# Designing an antibody Fv against ribosomal protein uS17

The target was small ribosomal subunit protein uS17 from *Mycoplasma mobile*.

Target sequence: MQERINRRKALTGVVVSDKSSKTIVVAVDTFKKDPLYQKRFKSTKKFAAHDEKEEAQMGDIVKIVGTRPLSKTKFFRLEKIRQRAKEGKGSE

Starting heavy (HC) and light (LC) chains, each numbered sequentially: VH: EVKLEESGGGLVQPGGSMKLSCVASGFDFEYYFMNWVRQSPEKGLDWVAEIQSKGLDYVTHYAESVKGRFTISRDDSKNSVYLQMNNLRPEDTGIYYCTPYKKKRSYWGQGTLVTVSA VL: DVVMTQTPLSLPVSLGDQASISCRSSQSIVDSDGDSMLHWFLQKPGQSPKLLIYKVSNRASGVPERFSGSGSGTDFTLKISRVEAEDLGVYFCSQVSEDSWTFGGGTKLEIK

A model of the two together, with the target as the first chain:
């Protein structure tokens, strides 16, 4: 249904879990300025995202985009993998 | 190339303690959950413990049979995962493998033998 | 606690035969997306376990097409269409949940 990204729609982060079927958890870092001390600090939020084709794996850097709710906690979908995690060749 | 090398096994008396180590290479270790799985003739394959990545605050899970006796830990700077085993019982005897969680692939080492016998 | 029960415990076959191994869970292992994290491993003599099938029916990389998986709910099957000597060993099913990982008791595939 939704063809356009709604408010605050695209996030980039690292996949920290792919243990569930068709679902990744993405950790997104932001850097906020403390208004009192004028120093930047890291704030990390985690988002569940749908990965229909199960293309992403732990450690991948991915772009996720807002979508209509797919479940109680899943409001994003995998848009693309920006950078693959390093992985050895011996298992393939 | 992914490699996993378990070590630290041996013979121990019931009630004793032992610490296993596993050194990994060939993948971005810090992003993966790590598991210990043991194998014996009596129980076959038997999952022991999981430790999750730094991104998930190193959450741990244990099989009921080992809770309170075993502790899994990791050191991402050494690409290593550990299993501290206390109050060992004969039923803990087996080959202990470390293995990262992967949905579509598996990597296992050769294992390290733990024998708990009087 | 989810218990995984495999049958048979031992499966003698001739080379070229079809083999069928059953794995049953004590409760439904269907997740909210309608999928099951049900996996099959083969352990050949003297080796560590290796993944054959993940998520019921998907072959891991390098696994021959003669291996197929099926099932749903609580009842799952691994089939080998034409057994070869390299297929001999012990087959384990397993299920993965958020906080546990449980294995079946194993099925030894052996030559008659």
């Amino acid at each position: 249904m939704q063809e356009r990204i709604n408010r605050r729609k695209a996030l980039t982060g690292v996949v920290v879990s792919d243990k569930s079927s068709k679902t990744i958890v993405v950790a997104v870092d932001t850097f906020k300025k403390d208004p009192l001390y004028q120093k930047r600090f890291k704030s990390t939020k985690k988002f569940a995202a749908h990965d229909e084709k199960e293309e992403a794996q732990m450690g991948d850097i991915v772009k996720i985009v807002g979508t209509r709710p797919l479940s109680k906690t899943k409001f994003f979908r995998l848009e693309k993998i920006r950078q693959r995690a390093k992985e050895g060749k011996g298992s393939e | 190339e992914v490699k996993l090398e378990e070590s630290g096994g041996g013979l121990v008396q019931p009630g004793g303690s032992m610490k296993l180590s596993c050194v990994a290479s060939g993948f971005d270790f810090e992003y993966y959950f790590m598991n210990w799985v043991r194998q014996s003739p009596e129980k076959g394959l038997d999952w022991v413990a999981e430790i999750q990545s730094k991104g998930l605050d190193y959450v741990t899970h244990y099989a009921e049979s080992v809770k309170g006796r075993f502790t899994i830990s990791r050191d991402d700077s050494k690409n290593s995962v550990y299993l501290q085993m206390n109050n060992l019982r004969p039923e803990d005897t087996g080959i202990y493998y470390c293995t990262p969680y992967k949905k579509k692939r598996s990597y296992w080492g050769q294992g390290t033998l733990v024998t708990v016998s009087a | 606690d989810v218990v995984m029960t495999q049958t048979p415990l031992s499966l003698p076959v001739s080379l070229g035969d079809q083999a069928s191994i059953s794995c049953r869970s004590s409760q439904s292992i269907v997740d909210s997306d309608g999928d099951s994290m049900l996996h099959w491993f083969l352990q050949k003599p003297g080796q560590s376990p290796k993944l054959l099938i993940y998520k019921v029916s998907n072959r891991a990389s390098g696994v021959p097409e003669r291996f197929s998986g099926s099932g749903s709910g609580t009842d799952f099957t691994l089939k080998i269409s034409r057994v070869e000597a390299e297929d001999l060993g012990v087959y384990f099913c397993s299920q993965v949940s958020e906080d546990s990982w449980t294995f079946g008791g194993g099925t030894k595939l052996e030559i008659k």

All structures and changes in binding were computed, and none was checked by experiment.

## Trial 1

HC Lys102 was changed to Ser, HC Lys104 to Arg and LC Asn58 to Lys. Lys102 had hydrogen-bonded to target Gln57 and formed a salt bridge with target Glu87. Lys104 had lain against target Glu54, bonding to its backbone, while Asn58 had no lasting contact.

The predicted effect on binding, judged against the starting design, was a large reduction. No reliable complex emerged, and the blame could not be assigned to any one substitution.

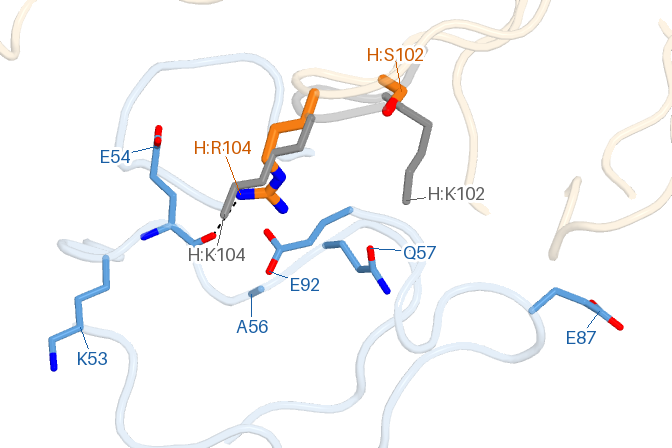
HC Lys102 to Ser and Lys104 to Arg near target Glu54, Gln57 and Glu87, with old side chains gray, new ones orange and target residues blue. Dashes in these pictures mark polar contacts in a single prediction; only those that persist from model to model count as bonds in the text.

## Trial 2

The substitutions were HC Asp28 to Phe, Tyr101 to Gln and Lys103 to His. Asp28 had hydrogen-bonded to the backbone of target Lys86, and Tyr101 had rested on target Lys19 and Met58. Lys103 had paired with target Glu54 and bonded to the backbone of target Asp18 and Ser20.

In predicted binding, this was a long step backward. The variant could not be placed with confidence. Histidine is shorter than lysine and mostly uncharged, so it may have served Glu54 poorly, though the other changes could have mattered as much.

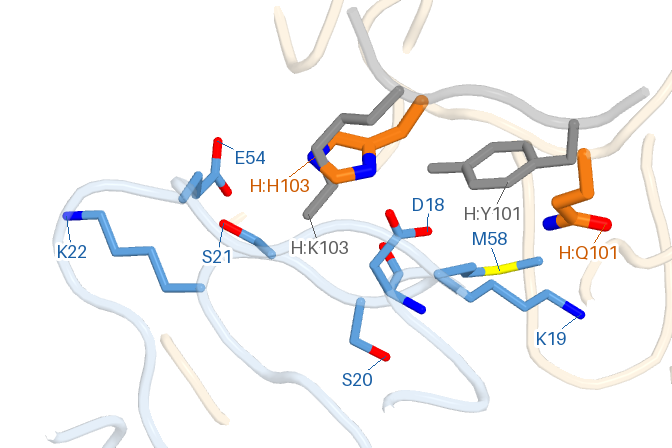
HC Tyr101 to Gln and Lys103 to His beside target Lys19, Glu54 and Met58.

## Trial 3

HC Ser53, which only grazed target Val16, was changed to Lys.

Engagement with the target likely faded sharply. The modelled complex became uncertain, perhaps because a long, charged side chain could not fit beside a hydrophobic valine where a small serine had.

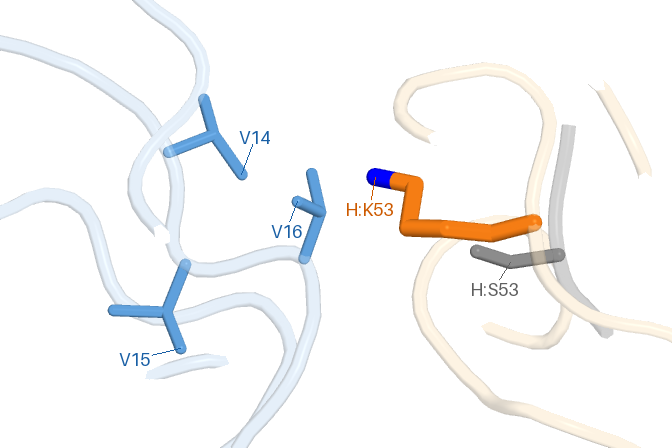
HC Ser53 to Lys near target Val14, Val15 and Val16.

## Trial 4

HC Lys54, in CDR-H2, was changed to Glu. The lysine had made no persistent contact with the target.

With this substitution, the binder was predicted to bind more avidly, and the variant became the current lead. Glu54 made no persistent contact either, so direct interactions did not explain the gain. A negative charge may simply have suited the lysine-rich target better.

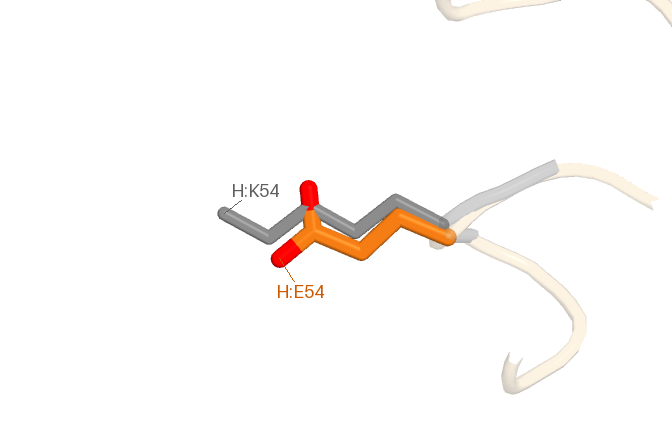
HC Lys54 to Glu, with no target residue close enough to draw.

## Trial 5

HC Glu50 went to Val, HC Lys102 to Arg and LC Glu98 to Trp. Glu50 had formed a salt bridge with target Lys19, to which the backbone of Glu98 also bonded. Lys102 had engaged target Gln57 and Glu87.

The combination was expected to lower affinity greatly, and it gave no dependable binding geometry. Valine cannot balance the charge of Lys19, a plausible cause that this trial did not isolate.

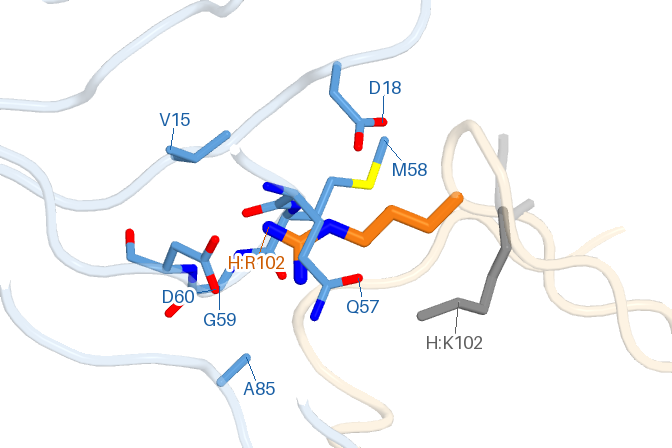
HC Lys102 to Arg, laid onto the earlier design's pose, near target Asp18, Gln57 and Met58.

## Trial 6

HC Tyr101, the CDR-H3 residue lying against target Lys19 and Met58, was changed to Arg.

Relative to the current lead, this seemed in the model to strongly disfavor complex formation. No convincing arrangement was found. An aromatic ring can cover methionine and the hydrocarbon stem of lysine, and arginine probably supplied that surface poorly.

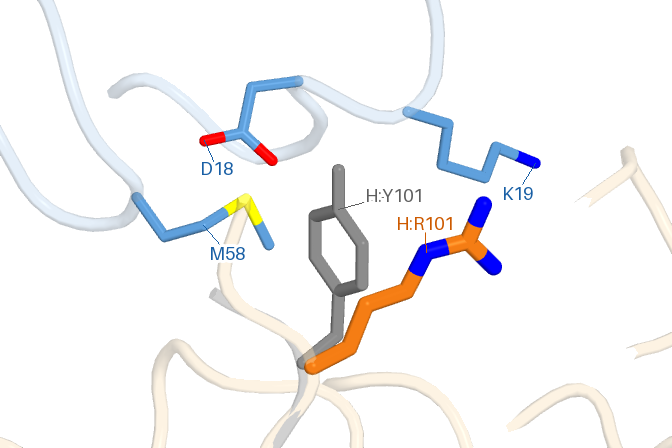
HC Tyr101 to Arg beside target Asp18, Lys19 and Met58.

## Trial 7

HC Leu56 was changed to Phe. From CDR-H2, the leucine had nestled against target Val16 and Lys46.

The computed effect on binding was a large reduction, with no trustworthy complex to inspect. Both residues are hydrophobic, so shape was the likelier problem: a broad, rigid ring may not have fitted the space.

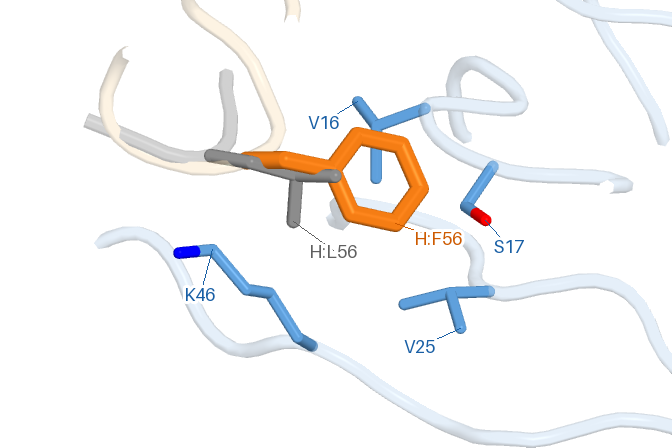
HC Leu56 to Phe, laid onto the earlier design's pose, near target Val16, Val25 and Lys46.

## Trial 8

LC Asp35, in CDR-L1, was changed to Tyr. It had hydrogen-bonded to target Ser21 and formed a salt bridge with target Lys22.

In predicted binding, this was a step backward from the current lead. Tyr35 lay against both residues and hydrogen-bonded to Lys22, while LC Asp31 and Asp33 gained bonds to target Ser21 and Thr23, respectively. These additions apparently did not repay the lost charge pair and the looser packing of HC Lys103 against target Glu54.

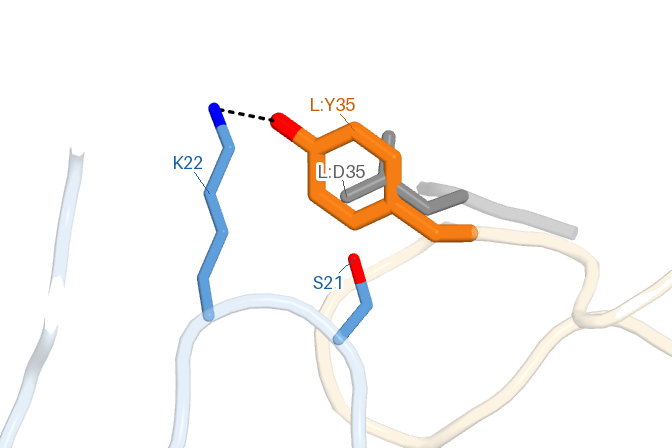
LC Asp35 to Tyr beside target Ser21 and Lys22.

## Trial 9

HC Tyr101 was changed to Glu, replacing the ring that covered target Lys19 and Met58.

The variant's engagement with the target likely weakened greatly. Although glutamate could in principle pair with Lys19, the model settled on no credible complex. With both charges having fared badly here, the position probably needed the ring's packing surface.

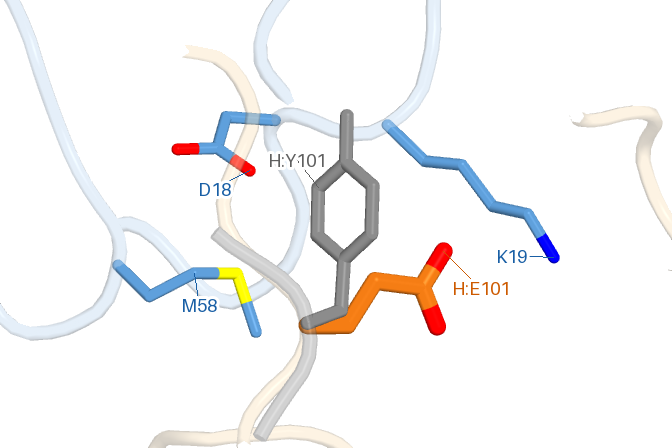
HC Tyr101 to Glu beside target Asp18, Lys19 and Met58.

## Trial 10

HC Tyr32, in CDR-H1, was changed to Arg. In the current lead, the tyrosine only brushed target Gln57, Met58 and Lys86.

With Arg32, the binder was predicted to hold the target more tightly, and this variant became the current lead. Arginine hydrogen-bonded to Gln57 and packed against Met58. A long, flexible side chain ending in hydrogen-bond donors probably reached this patch better than the ring had.

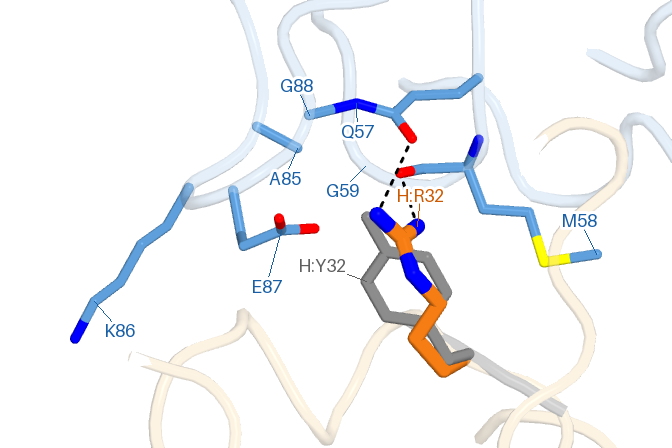
HC Tyr32 to Arg near target Gln57, Met58 and Lys86.

## Trial 11

HC Phe33, which pressed against target Ser17, Lys19 and Met58, was changed to Gly.

This substitution was expected to lower affinity severely. The binder's placement became unreliable, probably because removing the side chain left a hollow in the interface and made CDR-H1 more flexible.

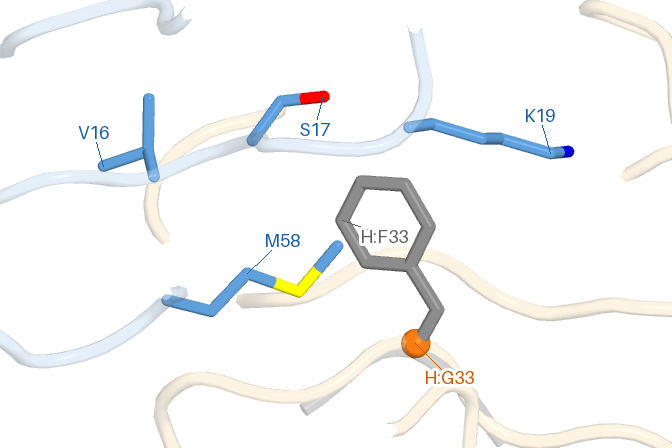
HC Phe33 to Gly, laid onto the earlier design's pose, near target Ser17, Lys19 and Met58.

## Trial 12

HC Lys104, hydrogen-bonded to the backbone of target Glu54, was changed to Tyr.

Relative to the current lead, the change was predicted to disfavor complex formation. Tyr104 kept that bond and added another to Glu54, and HC Arg105 gained a salt bridge with target Glu92. However, HC Phe33 lost contact with target Ser17, LC Asp33 with target Lys74, and LC Met37 with target Ser21. The local gain may have come at the expense of the wider fit.

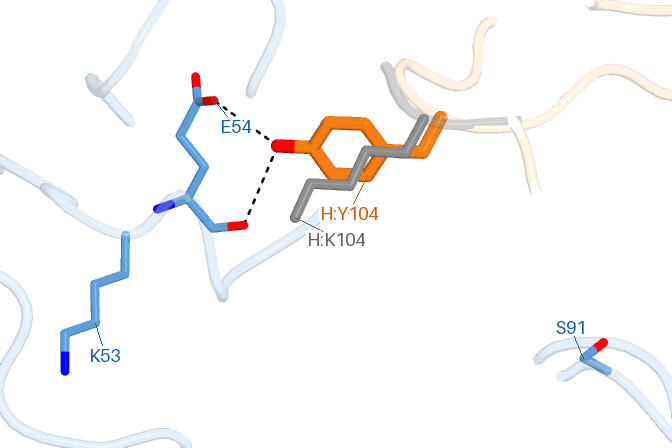
HC Lys104 to Tyr near target Lys53, Glu54 and Ser91.

## Trial 13

HC Arg32 went to Asn, HC Phe33 to His and LC Ser97 to Phe. Arg32 had engaged target Gln57 and Met58, Phe33 had covered target Ser17, Lys19 and Met58, and the backbone of Ser97 had bonded to Lys19.

The predicted effect on binding was a large reduction. Asn32 scarcely reached Met58, and Phe97 made no stable contact. His33 still lay on Lys19 and Met58 and bonded to the backbone of target Val16. HC Tyr101, HC Lys102 and LC Val96 also lost contacts, suggesting a general loosening that could not be traced to one substitution.

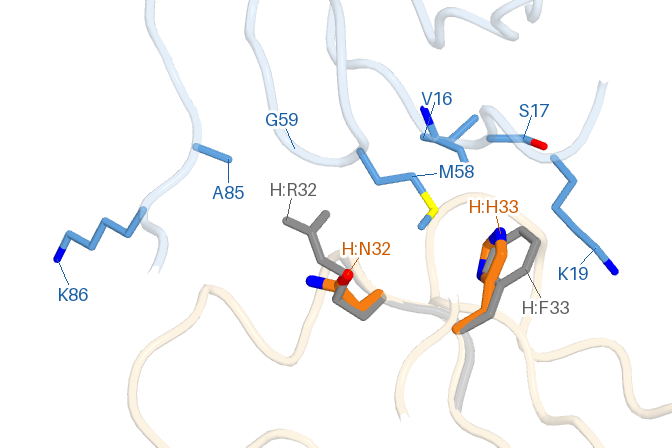
HC Arg32 to Asn and Phe33 to His near target Val16, Lys19 and Met58.

## Trial 14

The substitutions were LC Ser61 to Tyr, Val96 to Ile and Asp99 to Glu. Only Val96 had touched the target consistently, at Lys19.

In predicted binding, this was an improvement, and the variant became the current lead. Tyr61 just reached target Ser91, Ile96 only skimmed Lys19, and Glu99 made no lasting contact. LC Asp31 and Asp33 now packed against target Ser21, while LC Met37 drew away from it and LC Lys55 stopped packing against target Glu54. The light chain may have settled more favorably, but the contacts gave no clear explanation and singled out no substitution.

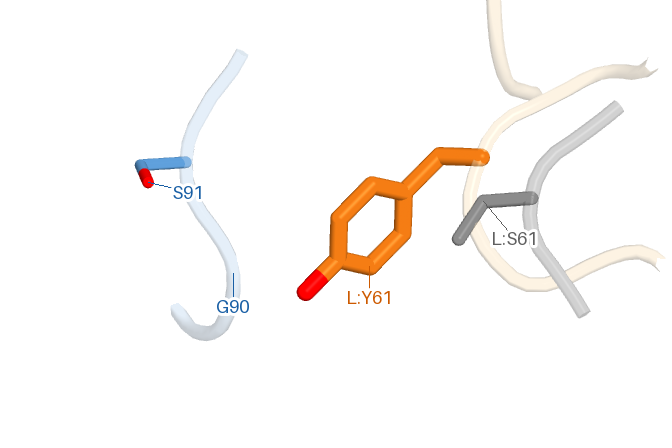
LC Ser61 to Tyr near target Gly90 and Ser91.

## Trial 15

HC Lys102 was changed to Asn. It had hydrogen-bonded to target Gln57 and formed a salt bridge with target Glu87.

Engagement with the target likely remained steady, and the current lead was kept. Asn102 made only glancing contact with Gln57, so the salt bridge appeared dispensable, perhaps because HC Arg105 could also pair with Glu87. This cautioned against blaming position 102 for the results of trials 1 and 5.

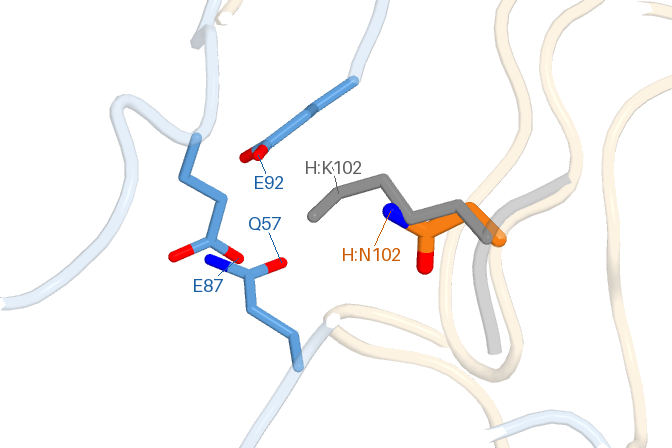
HC Lys102 to Asn near target Gln57, Glu87 and Glu92.

## Trial 16

HC Tyr107, which lay against target Glu87 and hydrogen-bonded to it, was changed to Arg.

The binder was predicted to bind about as before, leaving the current lead in place. Arg107 formed no salt bridge with Glu87 and merely brushed target Ser91, while HC Lys102 lost its bond to target Gln57. These contacts probably contributed little.

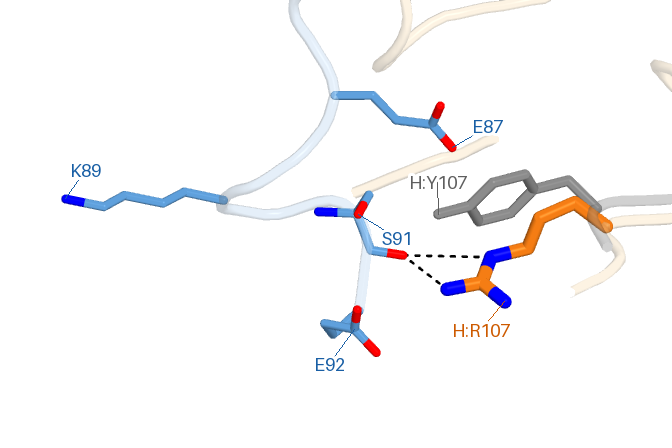
HC Tyr107 to Arg near target Glu87, Lys89 and Ser91.

## Trial 17

HC Arg32 was changed to Lys. In the current lead, it had hydrogen-bonded to target Gln57 and the backbone of target Met58.

The substitution was expected to leave affinity essentially intact and was not carried forward. Lys32 kept only the Met58 bond, while HC Tyr101 gained contact with target Asp18 and LC Asp33 bonded to target Thr23. Length and positive charge seemed to matter more than arginine's particular head group.

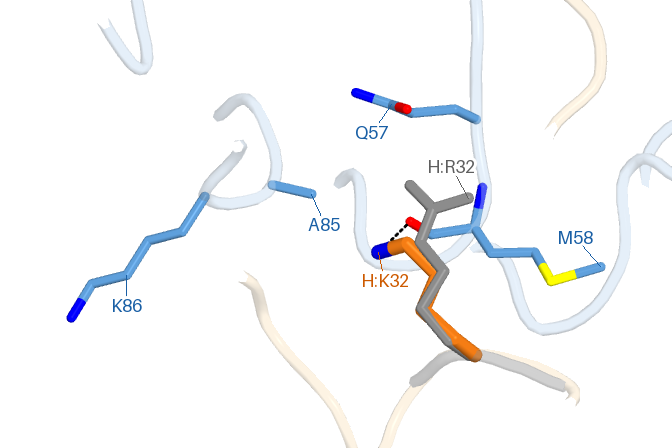
HC Arg32 to Lys near target Gln57, Met58 and Lys86.

## Trial 18

HC Phe27 went to Arg, Tyr31 to Trp and Gly55 to Ile. Phe27 had lightly touched target Lys86 and Glu87, Tyr31 had rested on target Val14 and Gly59, and the backbone of Gly55 had bonded to target Lys46.

Relative to the current lead, the set was predicted to strongly disfavor complex formation. Yet Arg27 packed against Lys86 and made a backbone bond with Glu87, Trp31 extended to target Val16, and Ile55 reached target Val16 and Ala27. Elsewhere, HC Arg32 lost its bond to target Gln57, and HC Lys103 and LC Asp31 also gave up contacts. Added bulk may have strained the loops, though no individual cause was isolated.

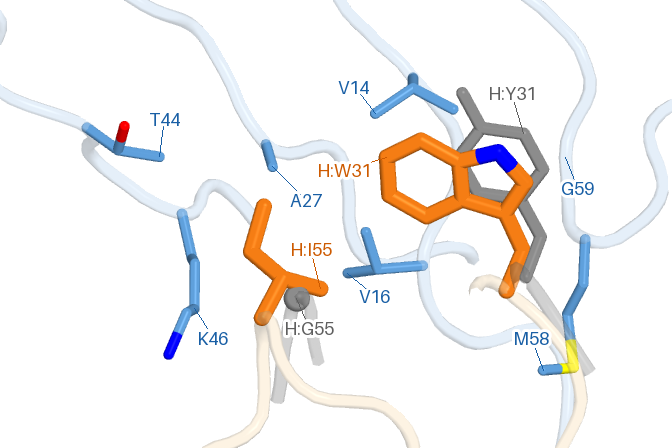
HC Tyr31 to Trp and Gly55 to Ile near target Val14, Val16 and Lys46.

## The final design and what the target wants

The best design came from trial 14 and carried HC Tyr32 to Arg and Lys54 to Glu, with LC Ser61 to Tyr, Val96 to Ile and Asp99 to Glu. Its interface was modelled with confidence, and its predicted binding was far better than that of the starting design.

Final sequence: VH: EVKLEESGGGLVQPGGSMKLSCVASGFDFEYRFMNWVRQSPEKGLDWVAEIQSEGLDYVTHYAESVKGRFTISRDDSKNSVYLQMNNLRPEDTGIYYCTPYKKKRSYWGQGTLVTVSA VL: DVVMTQTPLSLPVSLGDQASISCRSSQSIVDSDGDSMLHWFLQKPGQSPKLLIYKVSNRAYGVPERFSGSGSGTDFTLKISRVEAEDLGVYFCSQISEESWTFGGGTKLEIK

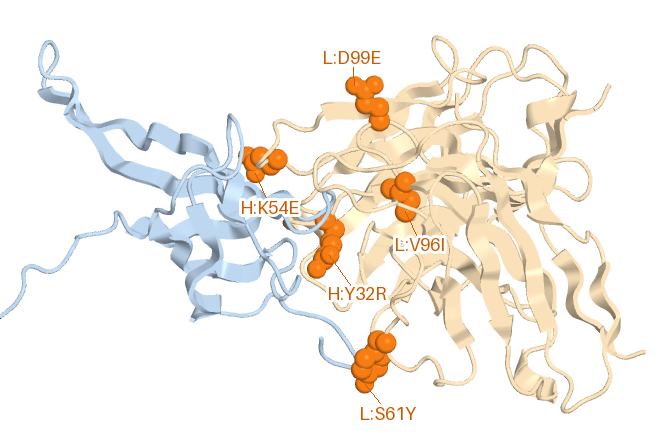
The final complex, with the target pale blue, the binder pale orange and side chains that differed from the start as orange spheres.

The predictions favored aromatic rings at HC 33 and 101 over target Lys19 and Met58, and leucine at HC 56 against target Val16 and Lys46. They also favored a long, positive side chain at HC 32 beside target Gln57 and Met58, and glutamate over lysine at HC 54.

Around these positions, the favored design matched charges. HC Glu50 paired with target Lys19, and HC Lys103 and LC Lys55 with target Glu54, although none was tested alone. Aspartate at LC 35, by target Ser21 and Lys22, and lysine at HC 104 were each preferred to tyrosine. HC 102 and 107, facing target Glu87, tolerated the substitutions tried singly.

The predictions argued against charge at HC 101, removing the side chain at HC 33, lysine in place of the small HC Ser53, and a ring at HC 56. They also warned against judging a substitution by its new contacts, which often came with losses elsewhere.